Mutating a nanobody against a methylase

The target is a methylase with this sequence: MPRAGNCVLYEFGILMSNVHNAWMRVVAGRLETRYQYSNTVVYNNFPWCDPTVEQKAKIEQSAQSILDARKKFSDSSLAGLYDESFMPADLRKAHRENDTAVMQAYGFNIKMTESECVAELFKLYETLSKGE

The starting nanobody, numbered sequentially rather than by an antibody scheme, is: DVQLVESGGGLVQAGGSLRLSCAASGFPFSYSAMYWGRQAPGKGREWVSDISSNGGYTYYASSVKGRFTISRDNAKNTLYLQMNNLKPEDTALYYCVKKLSPFSDDGFVWGQGTQVTVSS

Folding the sequences together gives this model.
């Protein structure tokens, strides 16, 4: 079996994706409106996908592209680069490609809304927590 | 509790076809990438093909590309390998394979295997 590539880049790609950010936004909102240890456990237990070796490599590649795009604009702070009005086109494209690769690794339709992605992530979380 | 049970192997003449099946249980099959591997007599293990959890992405070793097709039926928890235009060098024990962890490619679960023998 072929070996996987760089696990640090892979993790970076997942964590920078729209999928991970959707989980964090929805889970954080639930914690704000309710006292419950189960919500805290869900918040801390983001469900990771099980990609093929090739899908993992694609995410590593898109993650690297984000880092490369950031380097092109080294004169700007990270806060400036991620301002919606001023985000460079190359950086925006790199993030879109990474989002697509991550959603595909989860088996999500690229047209899914944030709420739909989180609903699927909760199903996966429950499945993984029960050992199914 | 992960179980991978292959079937569909047999003896076939060169140029023939076989379809392998793998019945999977004990894990969330529809959320898991799946693999086919093989081991020819007296040789090491060889990776054959893989498929993403929803079936949308597939990969093939160069030796089988264009002849073999991996597929899955998530409603039946079953993985398939359609093998066409078989050659004597395809003779091997074929295994259904699953990765243990999404973070590591070092841990894999292998089934018992199903024998494919291609006569010239």
């Amino acid at each position: 079996m072929p070996r996987a590539g760089n696990c640090v880049l892979y993790e970076f790609g997942i964590l920078m994706s729209n999928v991970h950010n959707a989980w964090m936004r929805v889970v954080a909102g639930r914690l704000e409106t309710r006292y419950q240890y189960s919500n805290t456990v869900v918040y801390n237990n983001f469900p990771w996908c099980d990609p093929t070796v090739e899908q993992k490599a694609k995410i590593e590649q898109s993650a690297q592209s984000i880092l490369d795009a950031r380097k092109k604009f080294s004169d700007s702070s990270l806060a400036g680069l991620y301002d919606e009005s001023f985000m460079p086109a190359d950086l925006r494209k790199a993030h879109r490609e990474n989002d697509t690769a991550v959603m595909q690794a989860y088996g999500f339709n690229i047209k899914m809304t944030e709420s739909e992605c989180v609903a699927e992530l909760f199903k996966l979380y429950e499945t993984l927590s029960k050992g199914e | 509790d992960v179980q991978l049970v292959e079937s569909g192997g047999g003896l076939v003449q060169a140029g023939g076809s076989l379809r392998l099946s793998c019945a999977a249980s004990g894990f969330p099959f529809s959320y898991s990438a799946m693999y086919w591997g093989r081991q020819a007599p007296g040789k090491g293990r060889e990776w054959v093909s893989d498929i993403s959890s929803n079936g949308g992405y597939t990969y093939y070793a160069s030796s089988v590309k264009g002849r073999f097709t991996i597929s899955r039926d998530n409603a039946k928890n079953t993985l398939y390998l359609q093998m066409n235009n078989l050659k004597p060098e395809d003779t091997a024990l074929y295994y259904c394979v699953k990765k243990l962890s999404p973070f590591s490619d070092d841990g894999f679960v292998w089934g018992q295997g199903t024998q494919v023998t291609v006569s010239s």

All structures and binding changes described here are computed predictions, not measurements.

Introduced into the starting binder, Y57L+F108T is a large setback for predicted binding. Beforehand, the binder's Tyr57, in the CDR2 loop, only grazes target Gln55, and its Phe108, in CDR3, has no consistent partner. The variant cannot be placed reliably on the target. Such sparse contacts do not explain the loss, and neither mutation can be blamed alone. The starting design remains the running best.

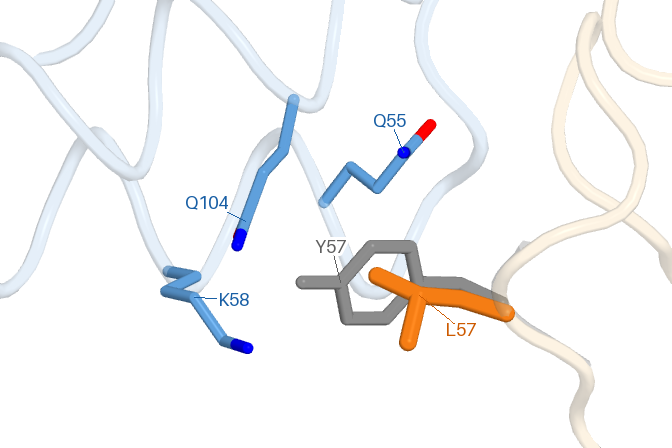
Y57L overlaid on the earlier pose near target Gln55, Lys58 and Gln104, with the old side chain gray, the new one orange and target residues blue. The close-ups each come from a single predicted structure, whose polar contacts are dashed; the text counts only contacts that most of the models share.

The predicted outcome of Y35R+Y59F is a large loss of binding. In the running best, Tyr35 of CDR1 rests against target Val53, and Tyr59 of CDR2 against target Glu54; with both replaced, no convincing complex emerges. Putting a charged arginine against a nonpolar valine may be costly, although removing the hydroxyl at position 59 could also matter. Both tyrosines stay.

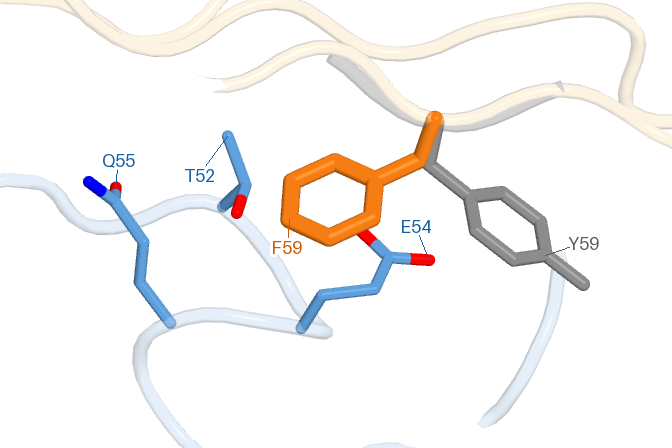
Y59F superimposed on the earlier pose, beside target Thr52, Glu54 and Gln55.

Swap in Y57F and the nanobody is predicted to end up a stronger binder. Where Tyr57 merely brushes target Gln55, Phe57 packs against target Gln104. Removing the hydroxyl plausibly lets the ring settle against the glutamine side chain. The gain comes even though the binder's Lys99 loses a hydrogen bond to the backbone of target Pro51 and now lies near the positive target Lys56. This variant becomes the running best.

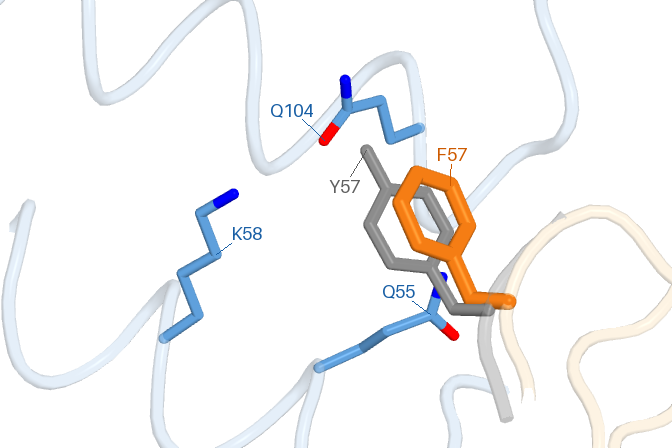
Y57F with target Gln55, Lys58 and Gln104.

In the F27Y+K99D variant, the binder's modelled hold on the target is much weaker. Phe27 of CDR1 has only a glancing contact with target Glu132, while Lys99 of CDR3 sits near target Lys56. An aspartate might seem to relieve that repulsion, but it also brings negative charge toward target Asp50, the salt bridge partner of Lys99 in the starting design. This is one possible reason the variant has no dependable pose, though F27Y may contribute. Neither mutation is kept.

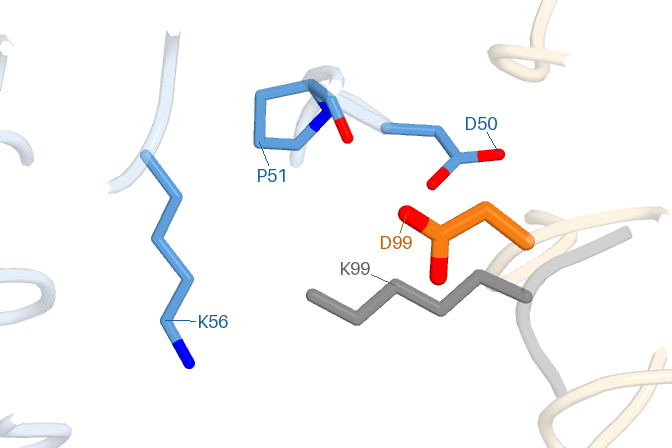
K99D laid onto the earlier pose, with target Asp50, Pro51 and Lys56.

Introduced into the running best, Y31R is a predicted setback for binding. This CDR1 position lies against target Leu124 as either tyrosine or arginine, and the binder's Asn54 even gains a hydrogen bond to the backbone of target Gly107. The contacts therefore do not account for the loss, though a positive charge in the neighborhood of target Lys123 may be unwelcome. Tyr31 is retained.

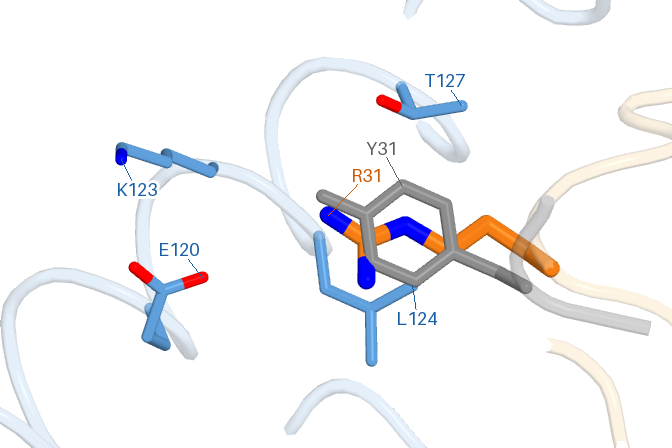
Y31R among target Glu120, Lys123, Leu124 and Thr127.

The computed outcome of A33Y+F103W is a severe loss of binding. Ala33 of CDR1 hydrogen bonds to target Asp50, backbone to backbone, and touches target Thr52, while Phe103 of CDR3 leans on target Trp48. Both mutations enlarge a side chain already in contact, and the variant finds no reliable placement. Crowding is a reasonable inference, especially where the two backbones meet, but this pair cannot show which site is responsible. It is discarded.

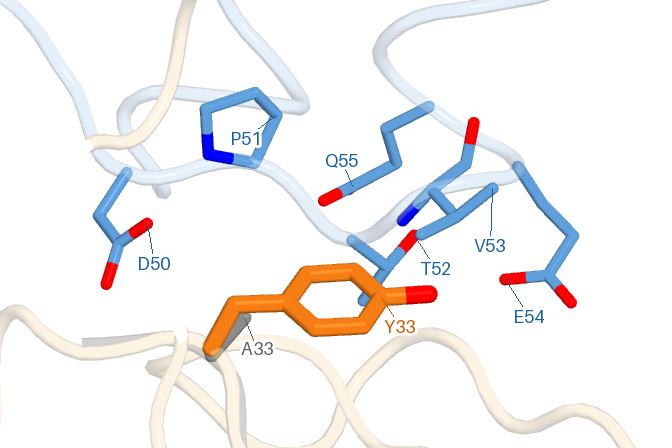
A33Y overlaid on the earlier pose, along the target stretch from Asp50 to Gln55.

Swap in N54H and the expected result is a far weaker binder. Asn54 of CDR2 makes only light contact with target Gly107, yet histidine here leaves no credible bound arrangement. Because glycine has no side chain, the surface it offers is backbone, which may accommodate a small amide better than a ring. Asn54 stays.

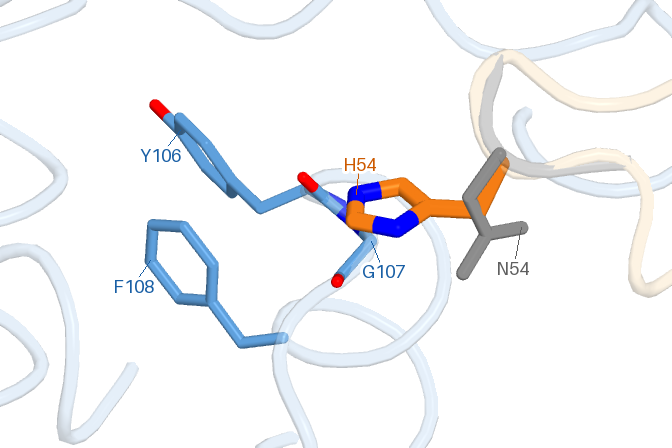
N54H superimposed on the earlier pose, near target Tyr106, Gly107 and Phe108.

In the S53N variant, the binder's predicted hold on the target is stronger. Ser53 of CDR2 scarcely reaches target Ala105 and Tyr106, whereas Asn53 forms a hydrogen bond to the backbone of that tyrosine. The longer side chain appears to carry a polar group across a gap that serine cannot span. The binder's Tyr31 also picks up contact with target Thr127. S53N joins Y57F in the running best.

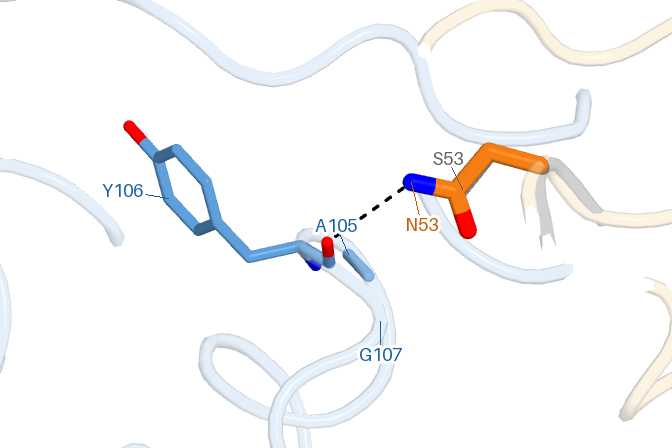
S53N beside target Ala105, Tyr106 and Gly107.

Introduced into this binder, Y31S is a neutral change for computed binding. Tyr31 lies across target Leu124 and Thr127, while Ser31 only skims target Asp50 and Leu124. Since the ring can go at little cost, the earlier setback with arginine probably reflects what arginine brings more than what tyrosine provides. The running best keeps Tyr31.

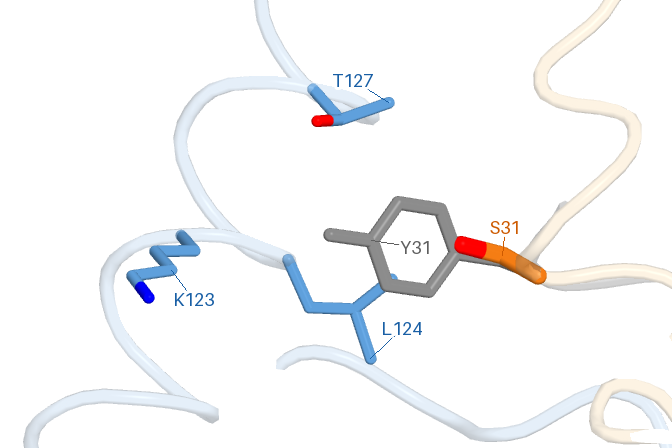
Y31S with target Lys123, Leu124 and Thr127.

The outcome of D50E is a predicted loss of binding. The binder's own Asp50, in CDR2, fits against target Thr52 and lies close to the similarly charged target Glu54. Glutamate keeps the charge and adds a methylene group, but makes only faint contact with target Thr52, Val53 and Glu54. The shorter side chain seems to suit this space better, and it is retained.

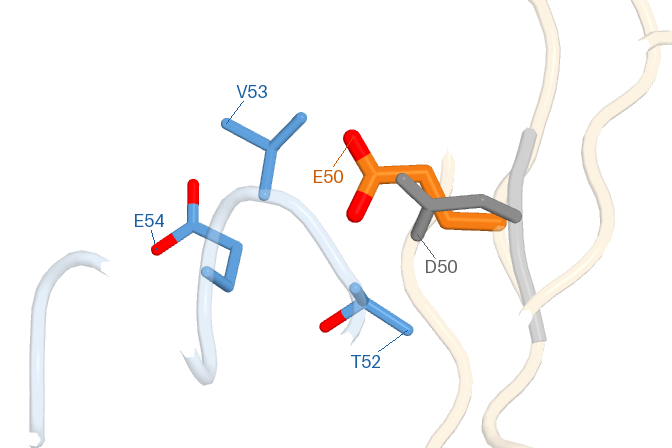
D50E facing target Thr52, Val53 and Glu54.

Swap in D50I and the nanobody is modelled as a much weaker binder. Isoleucine removes the negative charge near target Glu54, which might look helpful, but the fit of the binder's Asp50 against target Thr52 gives way to an uncertain pose. Together with the glutamate result, this suggests that the position needs a short, polar side chain. The mutation is dropped.

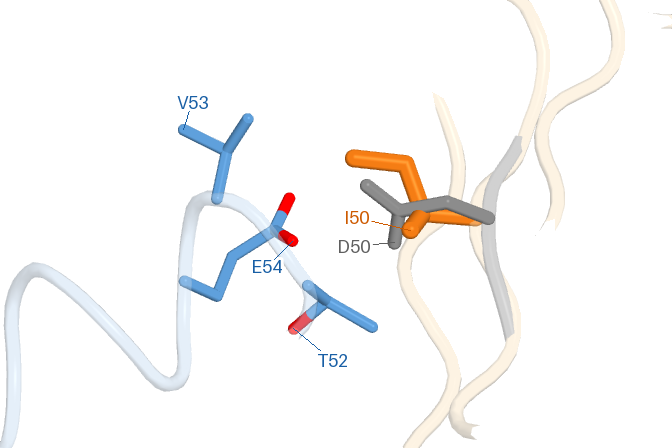
D50I laid onto the earlier pose, with target Thr52, Val53 and Glu54.

In the D50H+F103S variant, the computed hold on the target is far weaker. Histidine puts a ring where the binder's Asp50 meets target Thr52, and serine removes the ring that its Phe103 sets against target Glu11 and Trp48. No trustworthy complex results. The other substitutions at position 50 make histidine suspect, but lost aromatic packing could be just as damaging. Neither is carried forward.

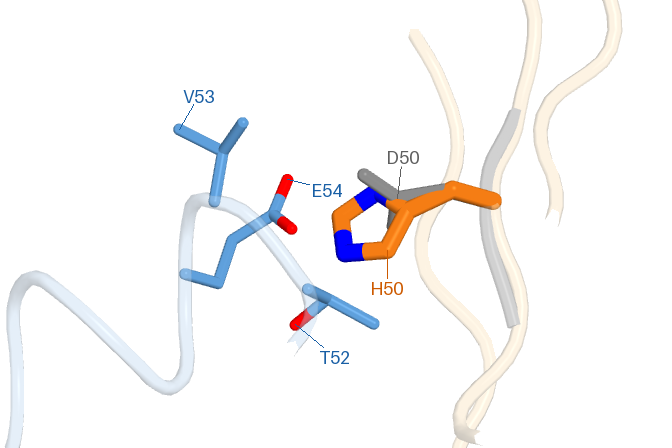
D50H overlaid on the earlier pose, near target Thr52, Val53 and Glu54.

Introduced into the running best, N54R is a major setback for predicted binding. In this background, the binder's Asn54 hydrogen bonds to the backbone of target Gly107; with arginine, the binder has no well-defined position. Histidine and arginine can both form hydrogen bonds, so their shared failure points toward size and geometry as the constraint. Asn54 again stays.

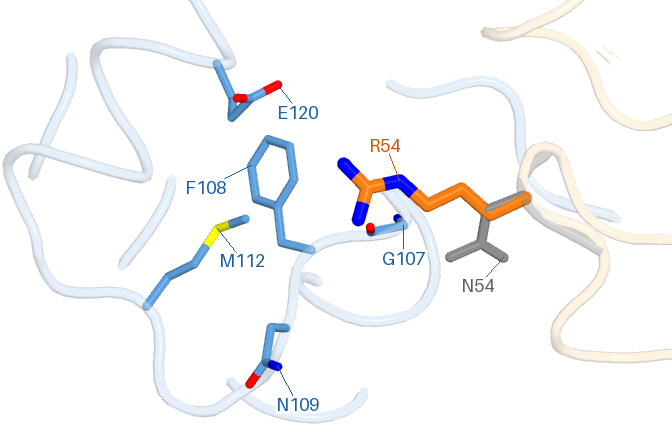
N54R superimposed on the earlier pose, with target Gly107, Phe108, Asn109, Met112 and Glu120.

The modelled outcome of I51Y is a large loss of binding. Ile51 of CDR2 hardly meets target Thr52, so its contacts do not explain why the variant cannot be placed with any certainty. This position commonly points into a nanobody's core, where a bulky tyrosine could distort the loop that presents the neighboring contact residues. Ile51 is kept.

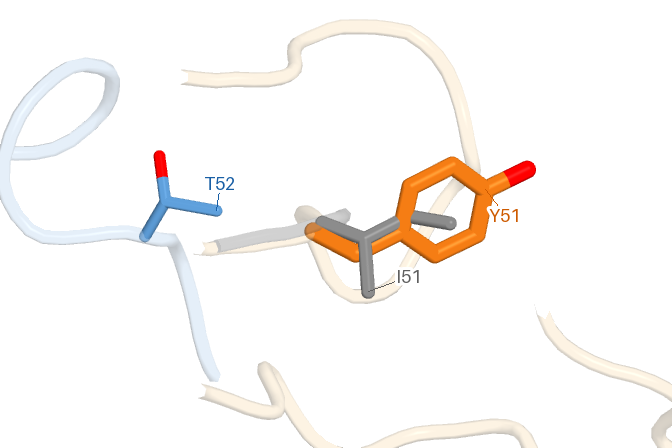
I51Y laid onto the earlier pose, beside target Thr52.

Swap in K99R+F108W and the prediction is a stronger binder. Both positions are in CDR3. Lys99 sits close to the like charge of target Lys56, whereas Arg99 only lightly contacts target Ala4, Asp50, Val53 and Lys56. Phe108 has no steady partner, but the larger Trp108 reaches target Met1 and Val53, nonpolar side chains well suited to an indole ring. The binder's Pro102 also gains packing against target Tyr10 and Pro51, and a hydrogen bond from its backbone to target Lys56. The whole loop may be seated better, although the credit cannot be divided between the mutations. Both enter the running best.

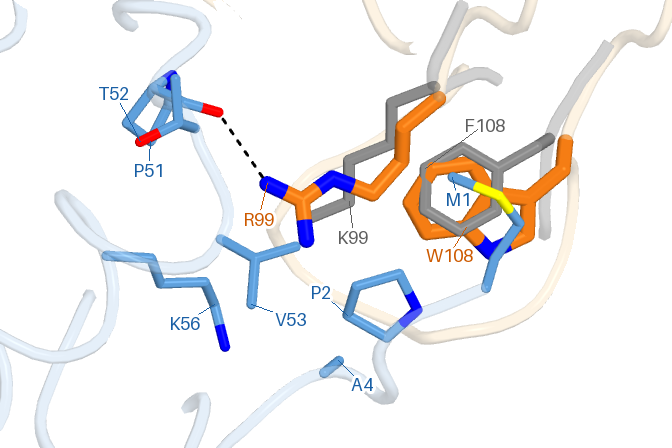
K99R+F108W with target residues including Met1, Ala4, Val53 and Lys56.

In the P102Y variant, the binder's predicted hold is essentially unchanged. Pro102 contacts target Tyr10, Pro51 and Lys56. Tyr102 instead hydrogen bonds to the backbone of target Pro51 and Val53 and lies against both, as well as target Lys56. Meanwhile, the binder's Asp105 loses contact with target Ala4. The gains and losses apparently cancel, and Pro102 remains.

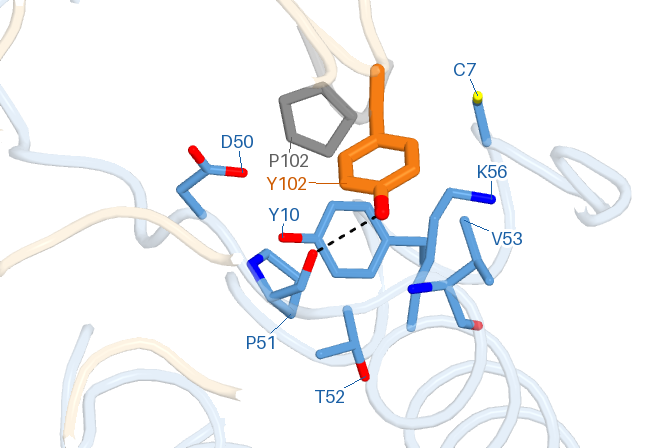
P102Y among target residues including Tyr10, Pro51, Val53 and Lys56.

Introduced alone into this binder, A33Y is a large setback for computed binding. The binder's Ala33 nestles against target Pro51 and Thr52 while its backbone bonds to that of target Asp50. Tyrosine leaves no reliable pose, probably because such a close approach has no room for a ring. A33Y could therefore explain the earlier loss with A33Y+F103W, leaving the effect of F103W unknown. Ala33 stays.

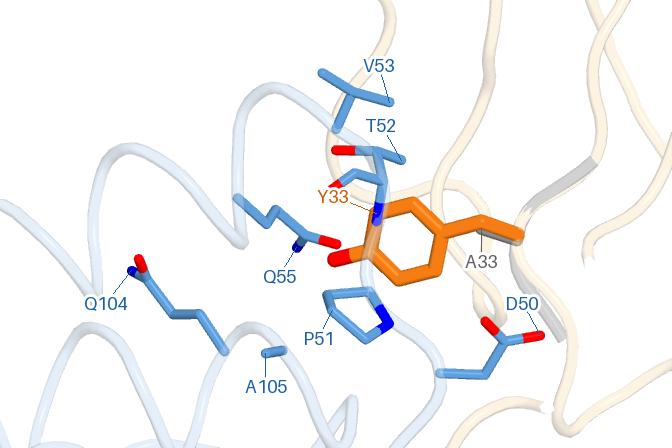
A33Y overlaid on the earlier pose, with target residues including Asp50, Pro51, Thr52 and Gln104.

The expected outcome of R99Y+D105I is a loss of binding. Within CDR3, Tyr99 retains only the marginal contacts with target Asp50 and Lys56, and Ile105 meets target Ala4 as Asp105 does. The clearer losses lie elsewhere: the binder's Pro102 no longer packs against target Tyr10 and Pro51, nor its Pro28 against target Glu132. Either mutation, or both, may shift how the binder sits. The pair is not kept.

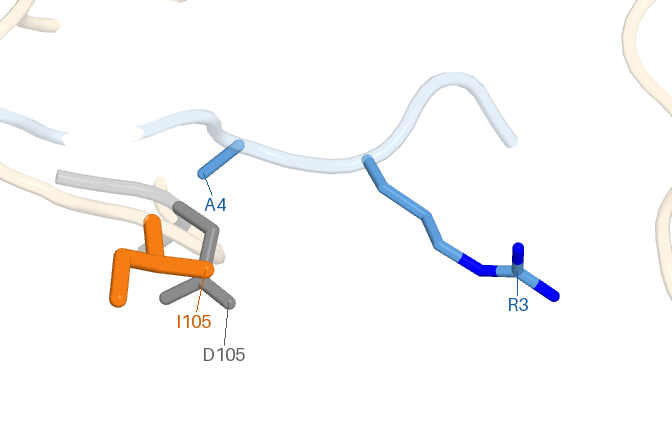
D105I beside target Arg3 and Ala4.

The best design overall carries S53N+Y57F+K99R+F108W. It is predicted to bind far better than the starting nanobody, with a confidently modelled interface.

Its sequence is: DVQLVESGGGLVQAGGSLRLSCAASGFPFSYSAMYWGRQAPGKGREWVSDISNNGGFTYYASSVKGRFTISRDNAKNTLYLQMNNLKPEDTALYYCVKRLSPFSDDGWVWGQGTQVTVSS

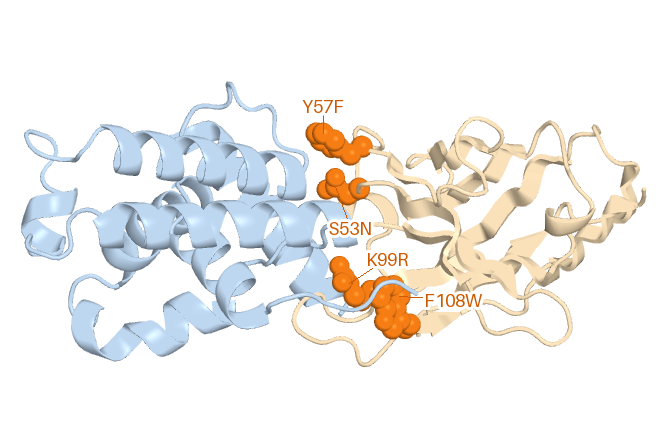
The final complex, with the target pale blue, the binder pale orange and the side chains changed by S53N+Y57F+K99R+F108W as orange spheres.

The predictions favor a binder that fits closely around the target stretch from Asp50 to Glu54. On the binder, that means a tiny Ala33 where the backbones meet, a short, polar Asp50 against target Thr52, and Ile51 left in place. The binder's Tyr35 and Tyr59 pack along the same stretch, and its Lys98 forms a salt bridge with target Asp50. Toward target Gln104, Tyr106 and Gly107, the favored CDR2 residues are phenylalanine at 57 and compact asparagines at 53 and 54.

In CDR3, the predictions favor Arg99 and Trp108 as a pair, with the tryptophan joining the binder's Tyr35, Trp47, Val97 and Trp110 around target Met1. The binder's Phe103 supplies a ring against target Tyr10, Glu11 and Trp48, though no variant tests it alone. There is some latitude at binder positions 31, which accepts serine, and 102, which accepts tyrosine.

The changes to avoid in the binder, by these predictions, are added bulk at 33, 51 or 54, a longer or nonpolar side chain at 50, and arginine at 31. The modelled gains come from conservative substitutions that turn weak or absent contacts into packing or a hydrogen bond while leaving the closely fitted positions alone.